# Mutating a nanobody against the T-cell receptor protein CRTAM

The target is cytotoxic and regulatory T-cell molecule (CRTAM), a human immune receptor found on activated T cells and natural killer cells. The sequence used may be one domain of it.

Target sequence: MGSLTNHTETITVEEGQTLTLKCVTSLRKNSSLQWLTPSGFTIFLNEYPVLKNSKYQLLHHSANQLSITVPNVTLQDEGVYKCLHYSDSVSTKEVKVIVLATMKGEFCRYPSHWRPLEHHHHHH

The binder is a nanobody, a single antibody domain with three binding loops (CDR1, CDR2 and CDR3) on a framework.

Starting nanobody: EVQLVESGGGVVQPGGSLRLSCAASGSTLSVIVEAWYRQAPGKQRELVALITESGPSFSADSVKGRFTISRVNAKDTVYLQMNSLRPEDTALYYCYMFFGSGSDELDYWGQGTLVTVSS

Residues are numbered sequentially along each chain as shown. No laboratory measurements stand behind this account: the structures and the binding outcomes are all computed.

## The site before any mutation

The starting nanobody covers a largely greasy face of the target. In CDR1, binder I32 sits against target L36. In CDR2, L50 contacts target L45 and Y86, T52 contacts T42, P56 contacts V50 and F58 contacts L45. In CDR3, Y96 lies on target V90 and F98 on L84.

Polar contacts frame this patch. Binder Q44 and R45, both framework residues, hydrogen-bond to target D88, while E105 forms a salt bridge with target K82.

Each mutant below is compared with the current lead, which is replaced only when a mutant is predicted to bind better.

## T52S/P56W

For T52S/P56W, predicted binding to the target goes sharply downward. Both positions are in CDR2, where T52 touches target T42 and P56 touches V50. In the mutant, neither new side chain has a placement the model can support. Tryptophan is much bulkier than proline, so crowding near V50 is a plausible cause, but the pair cannot be separated.

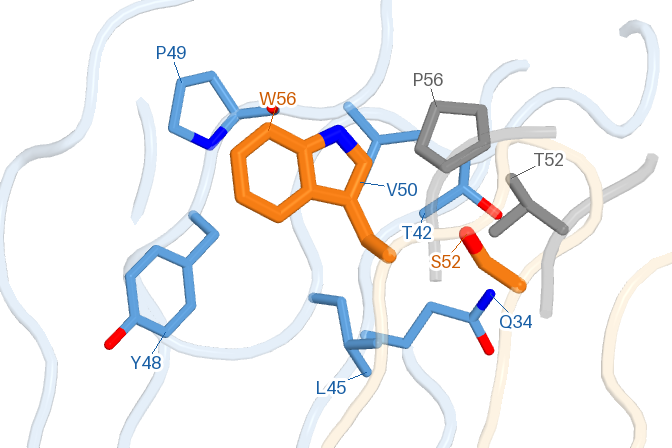
T52S/P56W near target T42, L45 and V50, with the old side chains in gray, the new ones in orange and the target's residues in blue. Throughout, dashed lines are the polar contacts of just the one model drawn; some don't hold up in repeat predictions, and the text doesn't count them.

## Y96K

Against the target, Y96K makes for a worse binder, by prediction. In the lead, this CDR3 tyrosine rests on target V90. The lysine's position is not modelled reliably, so its contacts are unknown. A likely reason for the loss is that a charged chain suits a valine surface less well than an aromatic ring does.

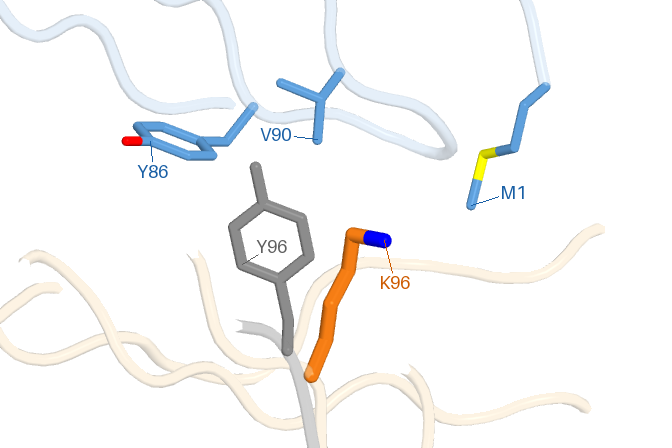
Y96K beside target Y86 and V90.

## L50Y

What is modelled here is L50Y, and it appears to impair binding to the target severely. L50, in CDR2, packs against target L45 and Y86, near the middle of the greasy patch. No dependable arrangement emerges for Y50. Tyrosine is larger than leucine and carries a hydroxyl, so it may simply not fit the space leucine fills.

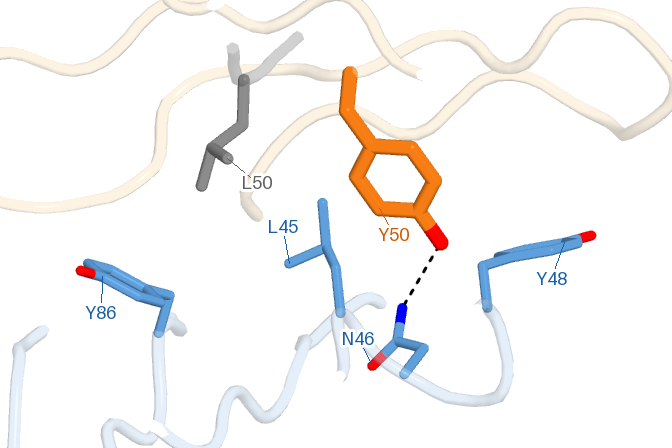
L50Y facing target L45 and Y86.

## Y96E

One would expect the Y96E mutant to bind the target far more weakly than the current lead. The position is again the CDR3 tyrosine on target V90, and the glutamate's placement is uncertain. As with lysine, a charge replaces an aromatic ring against a valine, which probably costs binding. The contacts do not explain why glutamate fares worse than lysine.

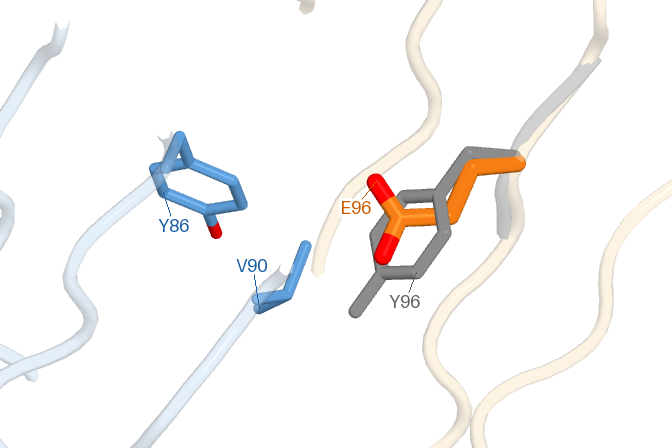
Y96E near target Y86 and V90, with the mutant laid onto the earlier design's pose.

## T52F/F58Y

Carrying T52F/F58Y, the binder forms an interaction with the target that is predicted to be much weaker than that of the current lead. These CDR2 residues contact target T42 and L45 respectively, and the model cannot place either replacement with any certainty. F58Y only adds a hydroxyl, whereas T52F adds a whole ring, so the larger change at 52 is the likelier problem. The pair alone cannot prove it.

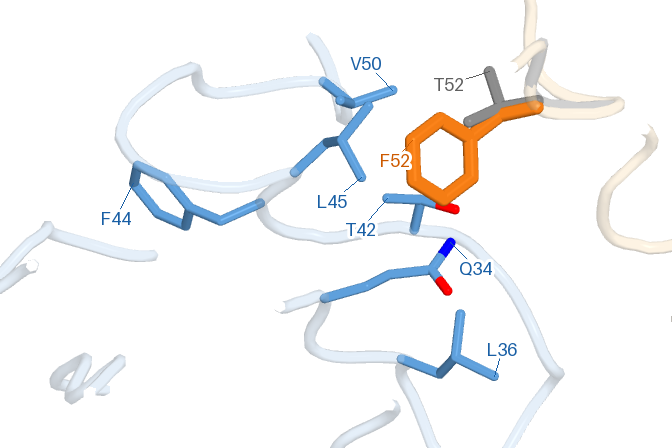
T52F near target T42 and L45, with the mutant laid onto the earlier design's pose.

## Y96K/F98W

As a variant of the current lead, Y96K/F98W is predicted to be a much weaker binder of the target. Y96 covers target V90, and F98, also in CDR3, covers L84. Both contacts become unresolved. Y96K alone is predicted to cost less than this pair, so the larger tryptophan at 98 probably adds a penalty of its own.

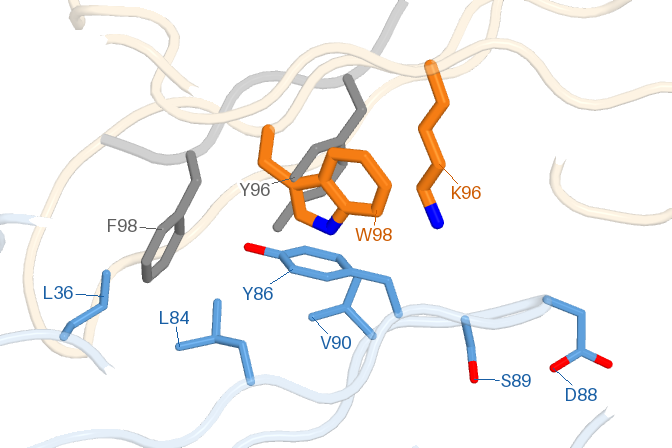
Y96K/F98W near target L84, Y86 and V90.

## V33W/L50I

With V33W/L50I, predicted binding again moves steeply downward. V33, in CDR1, only grazes target Q34 and Y86, while L50 in CDR2 packs on L45 and Y86. Neither replacement settles into a trustworthy position. Isoleucine is as greasy as leucine and similar in size, so the bulky tryptophan is the easier suspect, though the two mutations are not isolated.

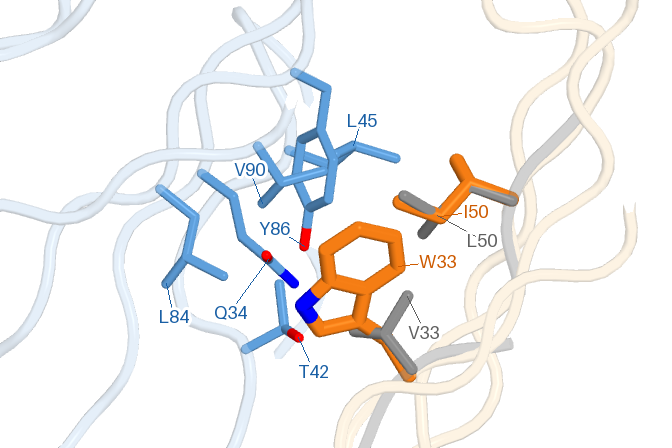
V33W/L50I near target Q34, L45 and Y86, with the mutant laid onto the earlier design's pose.

## S57T

Against the target, S57T makes for a better binder, by prediction, and it becomes the current lead. S57 is a CDR2 residue with no lasting contact to the target, and T57 makes only a glancing one with target L45. Elsewhere, binder Y37 now packs on V90 and L47 on Y86. These framework contacts may contribute, but nothing at position 57 itself clearly explains the gain.

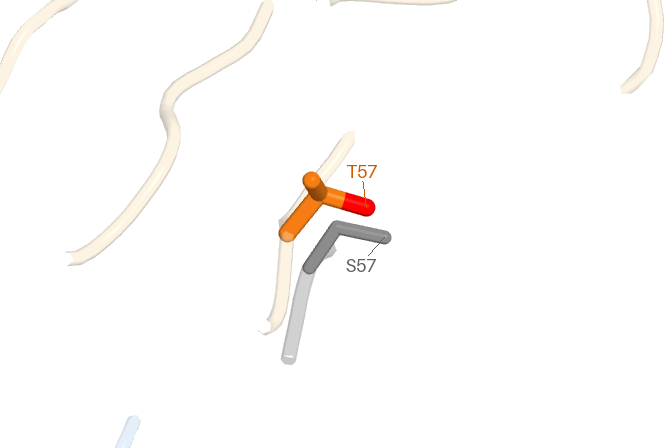
S57T, with no target residue close enough to be drawn.

## D107L

What is modelled next is D107L, and it appears to impair binding to the target badly. Near the end of CDR3, D107 hydrogen-bonds through its side chain to the backbone of target S3 and packs against that residue. The model gives L107 no reliable position. Leucine's side chain cannot hydrogen-bond, which probably accounts for at least part of the loss.

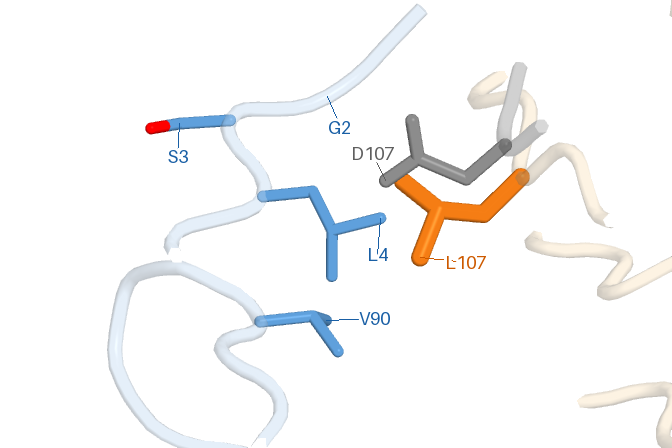
D107L near target S3 and L4.

## T52G/F58L

One would expect the T52G/F58L mutant to bind the target far more weakly than the current lead. T52 touches target T42 and F58 packs on L45, and both interactions are left undefined. Glycine has no side chain to offer T42, and leucine lacks phenylalanine's ring. Either loss could matter, and the pair does not say which dominates.

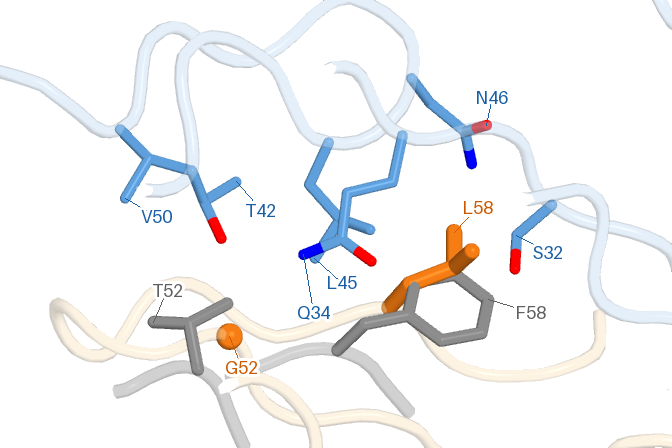
T52G/F58L near target T42 and L45.

## L50Q/Y108W

Carrying L50Q/Y108W, the binder forms an interaction with the target that is predicted to be much weaker than that of the current lead. Y108, in CDR3, has no steady target contact before or after. L50 gives up its packing on target L45 and Y86, and Q50 hydrogen-bonds to Q34 and Y86 instead. The whole binder also shifts to a different pose. The new hydrogen bonds evidently do not compensate, perhaps because a polar amide replaces a greasy side chain.

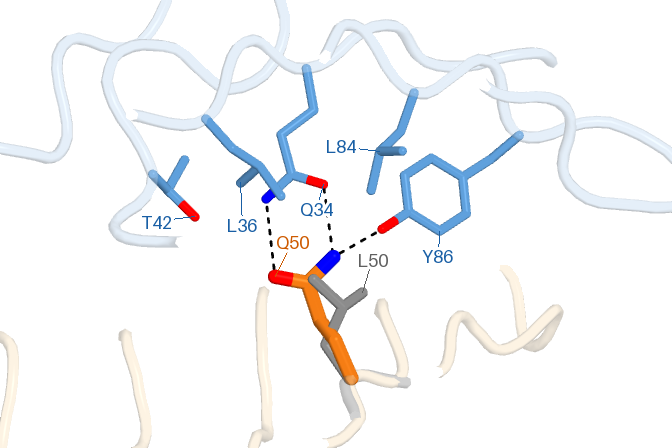
L50Q near target Q34 and Y86, with the old binder laid onto the new pose.

## V33S/L106S

As a variant of the current lead, V33S/L106S is predicted to be a far stronger binder of the target, and it takes over as the lead. In CDR1, V33 packs on target Y86, and S33 hydrogen-bonds to that tyrosine instead. L106, in CDR3, touches nothing on the target in either form.

Binder Y37 gains packing on D88, while L47 loses Y86 and F58 loses L45. The small polar serine at 33 offers a plausible reason for the gain, but L106S could also contribute without direct contact.

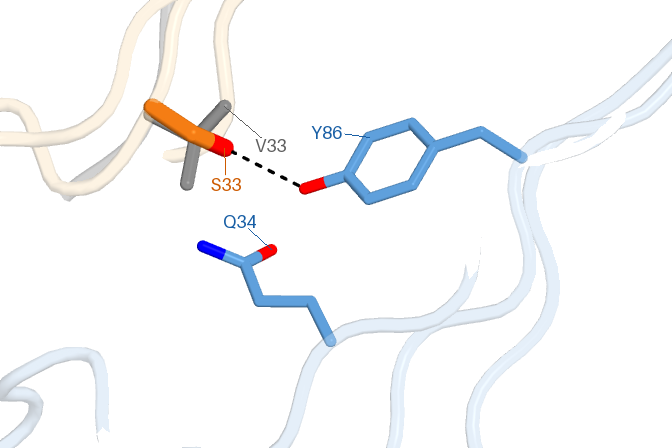
V33S near target Q34 and Y86.

## D107T/Y108F

For D107T/Y108F, the predicted direction of binding is downward. In the current lead, D107 packs on target L4, whereas T107 only brushes it. Position 108 stays out of steady contact. Binder A60 gains packing on target N30, but F98 loses its hold on L4. The weakened grip on L4 is the likeliest reason, with threonine being shorter than aspartate.

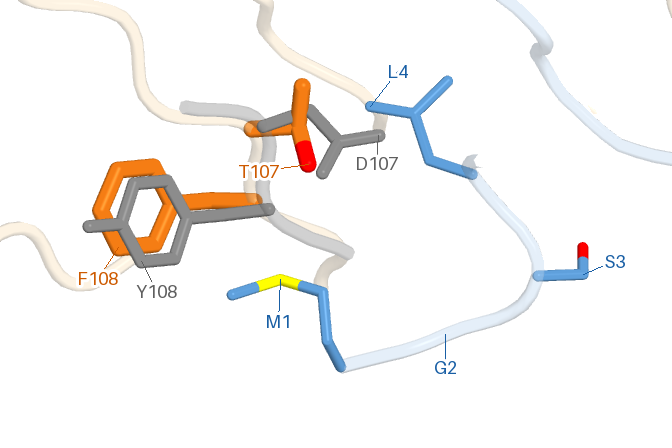
D107T/Y108F near target S3 and L4.

## S30R/E53D

Against the target, S30R/E53D makes for a better binder, by prediction, and the pair is carried forward. S30, in CDR1, has no steady contact, but R30 hydrogen-bonds through its side chain to the backbone of target G40 and packs on F41. In CDR2, E53 packs on F41 and T42 and hydrogen-bonds to T42's side chain and backbone. The shorter D53 keeps only the side-chain hydrogen bond.

Binder F58 and A60 both gain packing on target N30. The arginine's new contacts probably help, although the pair leaves the effect of E53D unresolved.

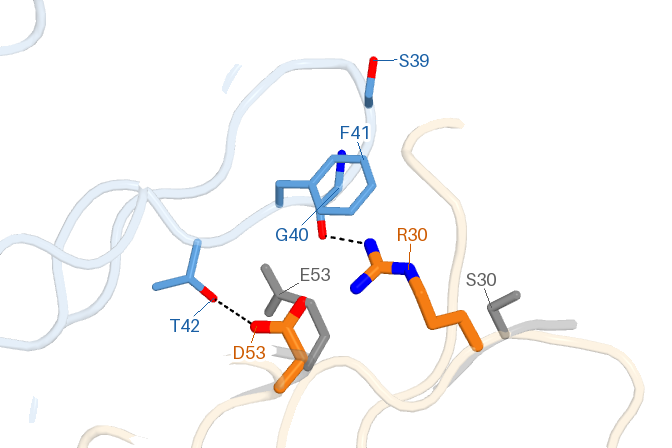
S30R/E53D near target G40, F41 and T42.

## S33F/F98V

What is modelled here is S33F/F98V, and it appears to impair binding to the target drastically. S33 hydrogen-bonds to target Q34 and Y86, and F98 packs on L4 and L84. Both sets of contacts lose definition. Phenylalanine cannot make serine's side-chain hydrogen bonds, and valine is smaller than phenylalanine, so either mutation may be to blame.

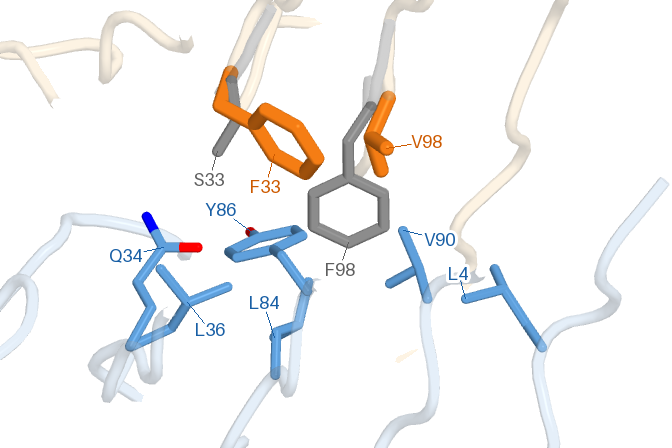
S33F/F98V near target L4, Q34, L84 and Y86.

## G100A/D107Q

One would expect the G100A/D107Q mutant to bind the target about as tightly as the current lead, which stays in place. Both positions are in CDR3. G100 has no steady contact, and neither does A100. D107 gives up its packing on target L4, and Q107 merely skims V90. Meanwhile, R30 gains a hydrogen bond to the backbone of target S39, and Y37 packs on V90. These gains may offset the lost contact.

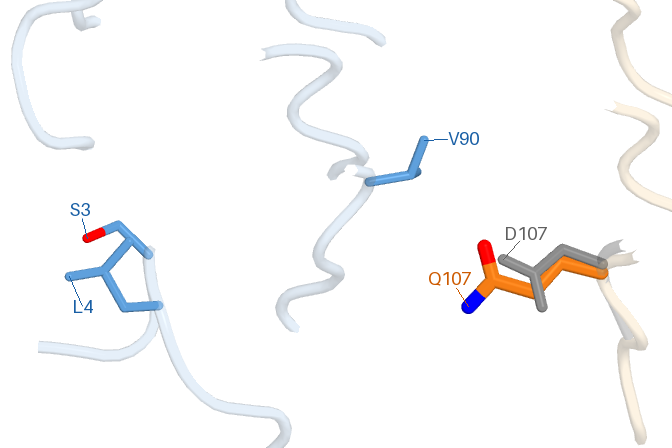
D107Q near target L4 and V90.

## F58S/Y96G

Carrying F58S/Y96G, the binder forms an interaction with the target that is predicted to be weaker than that of the current lead. In CDR2, F58 packs on target N30, while S58 hydrogen-bonds to S32 and packs on L45. In CDR3, Y96 covers V90, but G96 has no steady contact.

Other contacts rearrange as well. Binder E46 hydrogen-bonds to target N30, R30 loses its bond to G40, and F98 moves from L4 and L84 to Y86 and V90. Removing two aromatic side chains is a plausible cause, though their shares are unknown.

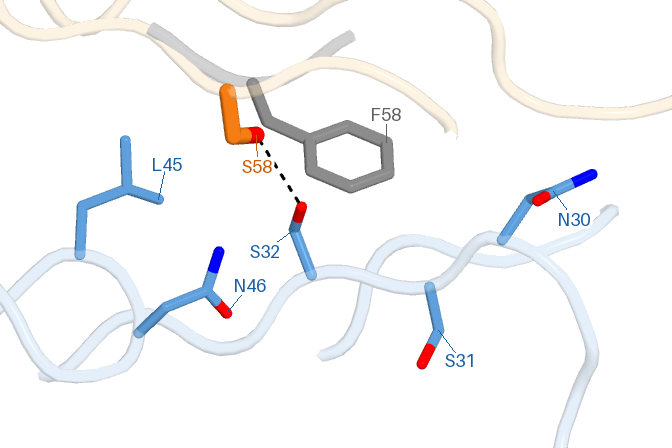
F58S near target N30, S32 and L45.

## I32V/D107Q

As a variant of the current lead, I32V/D107Q is predicted to be an equally effective binder of the target, so the lead does not change. In CDR1, V32 keeps the packing on target L36 that I32 makes. In CDR3, Q107 trades contact with L4 for a light touch on V90, and F98 also lets go of L4. Valine is only slightly smaller than isoleucine and just as greasy, which fits the small effect.

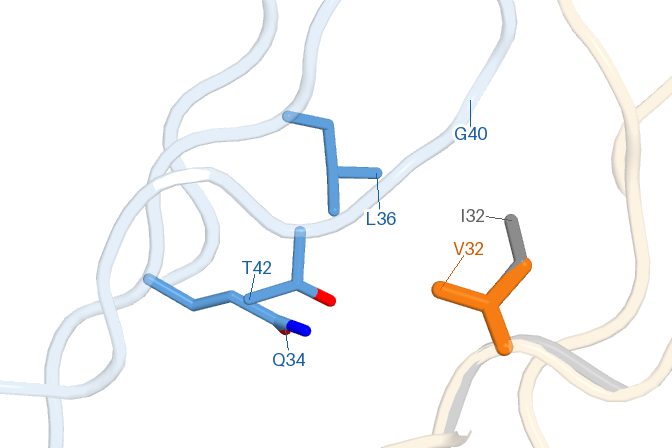
I32V near target L36.

## The final lead

The best design overall is the S30R/E53D mutant, which also carries S57T and V33S/L106S. It is predicted to bind far more strongly than the starting nanobody.

Final nanobody: EVQLVESGGGVVQPGGSLRLSCAASGSTLRVISEAWYRQAPGKQRELVALITDSGPTFSADSVKGRFTISRVNAKDTVYLQMNSLRPEDTALYYCYMFFGSGSDESDYWGQGTLVTVSS

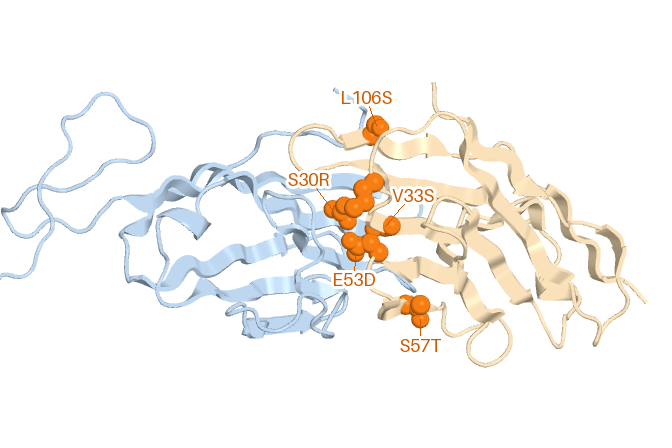
The whole final complex, with the target in pale blue, the binder in pale orange and the side chains that differ from the start as orange spheres.

## What this target wants from a binder

The predictions favor a greasy core with polar contacts around it. At binder position 50, leucine against target Y86 is preferred: tyrosine alone is predicted to be very costly, and isoleucine and glutamine also do badly, though only in pairs. At 96, an aromatic residue suits target V90. Lysine and glutamate each weaken predicted binding alone, and glycine does so alongside another mutation. At 98, phenylalanine fits between target L4 and L84, and both the larger tryptophan and the smaller valine appear in poor pairs.

Position 33 seems to want something small and polar beside target Q34 and Y86. Serine appears in a much improved pair, while tryptophan and phenylalanine appear in very poor ones. At 30, an arginine reaching target G40 and F41 looks favorable, with its share of the credit unsettled. At 32, either isoleucine or valine appears to serve against L36.

In CDR2, the predictions favor keeping T52 and F58, since every pair that changes them loses, but none isolates either residue. Position 107 tolerates glutamine in two pairs, so a negative charge there seems unnecessary. Leucine is best avoided, and threonine is doubtful.

Finally, the framework contacts of Q44 and R45 with target D88, and the salt bridge from E105 to K82, persist in the final model. No mutation tests them directly, so keeping them is a cautious choice rather than a demonstrated need.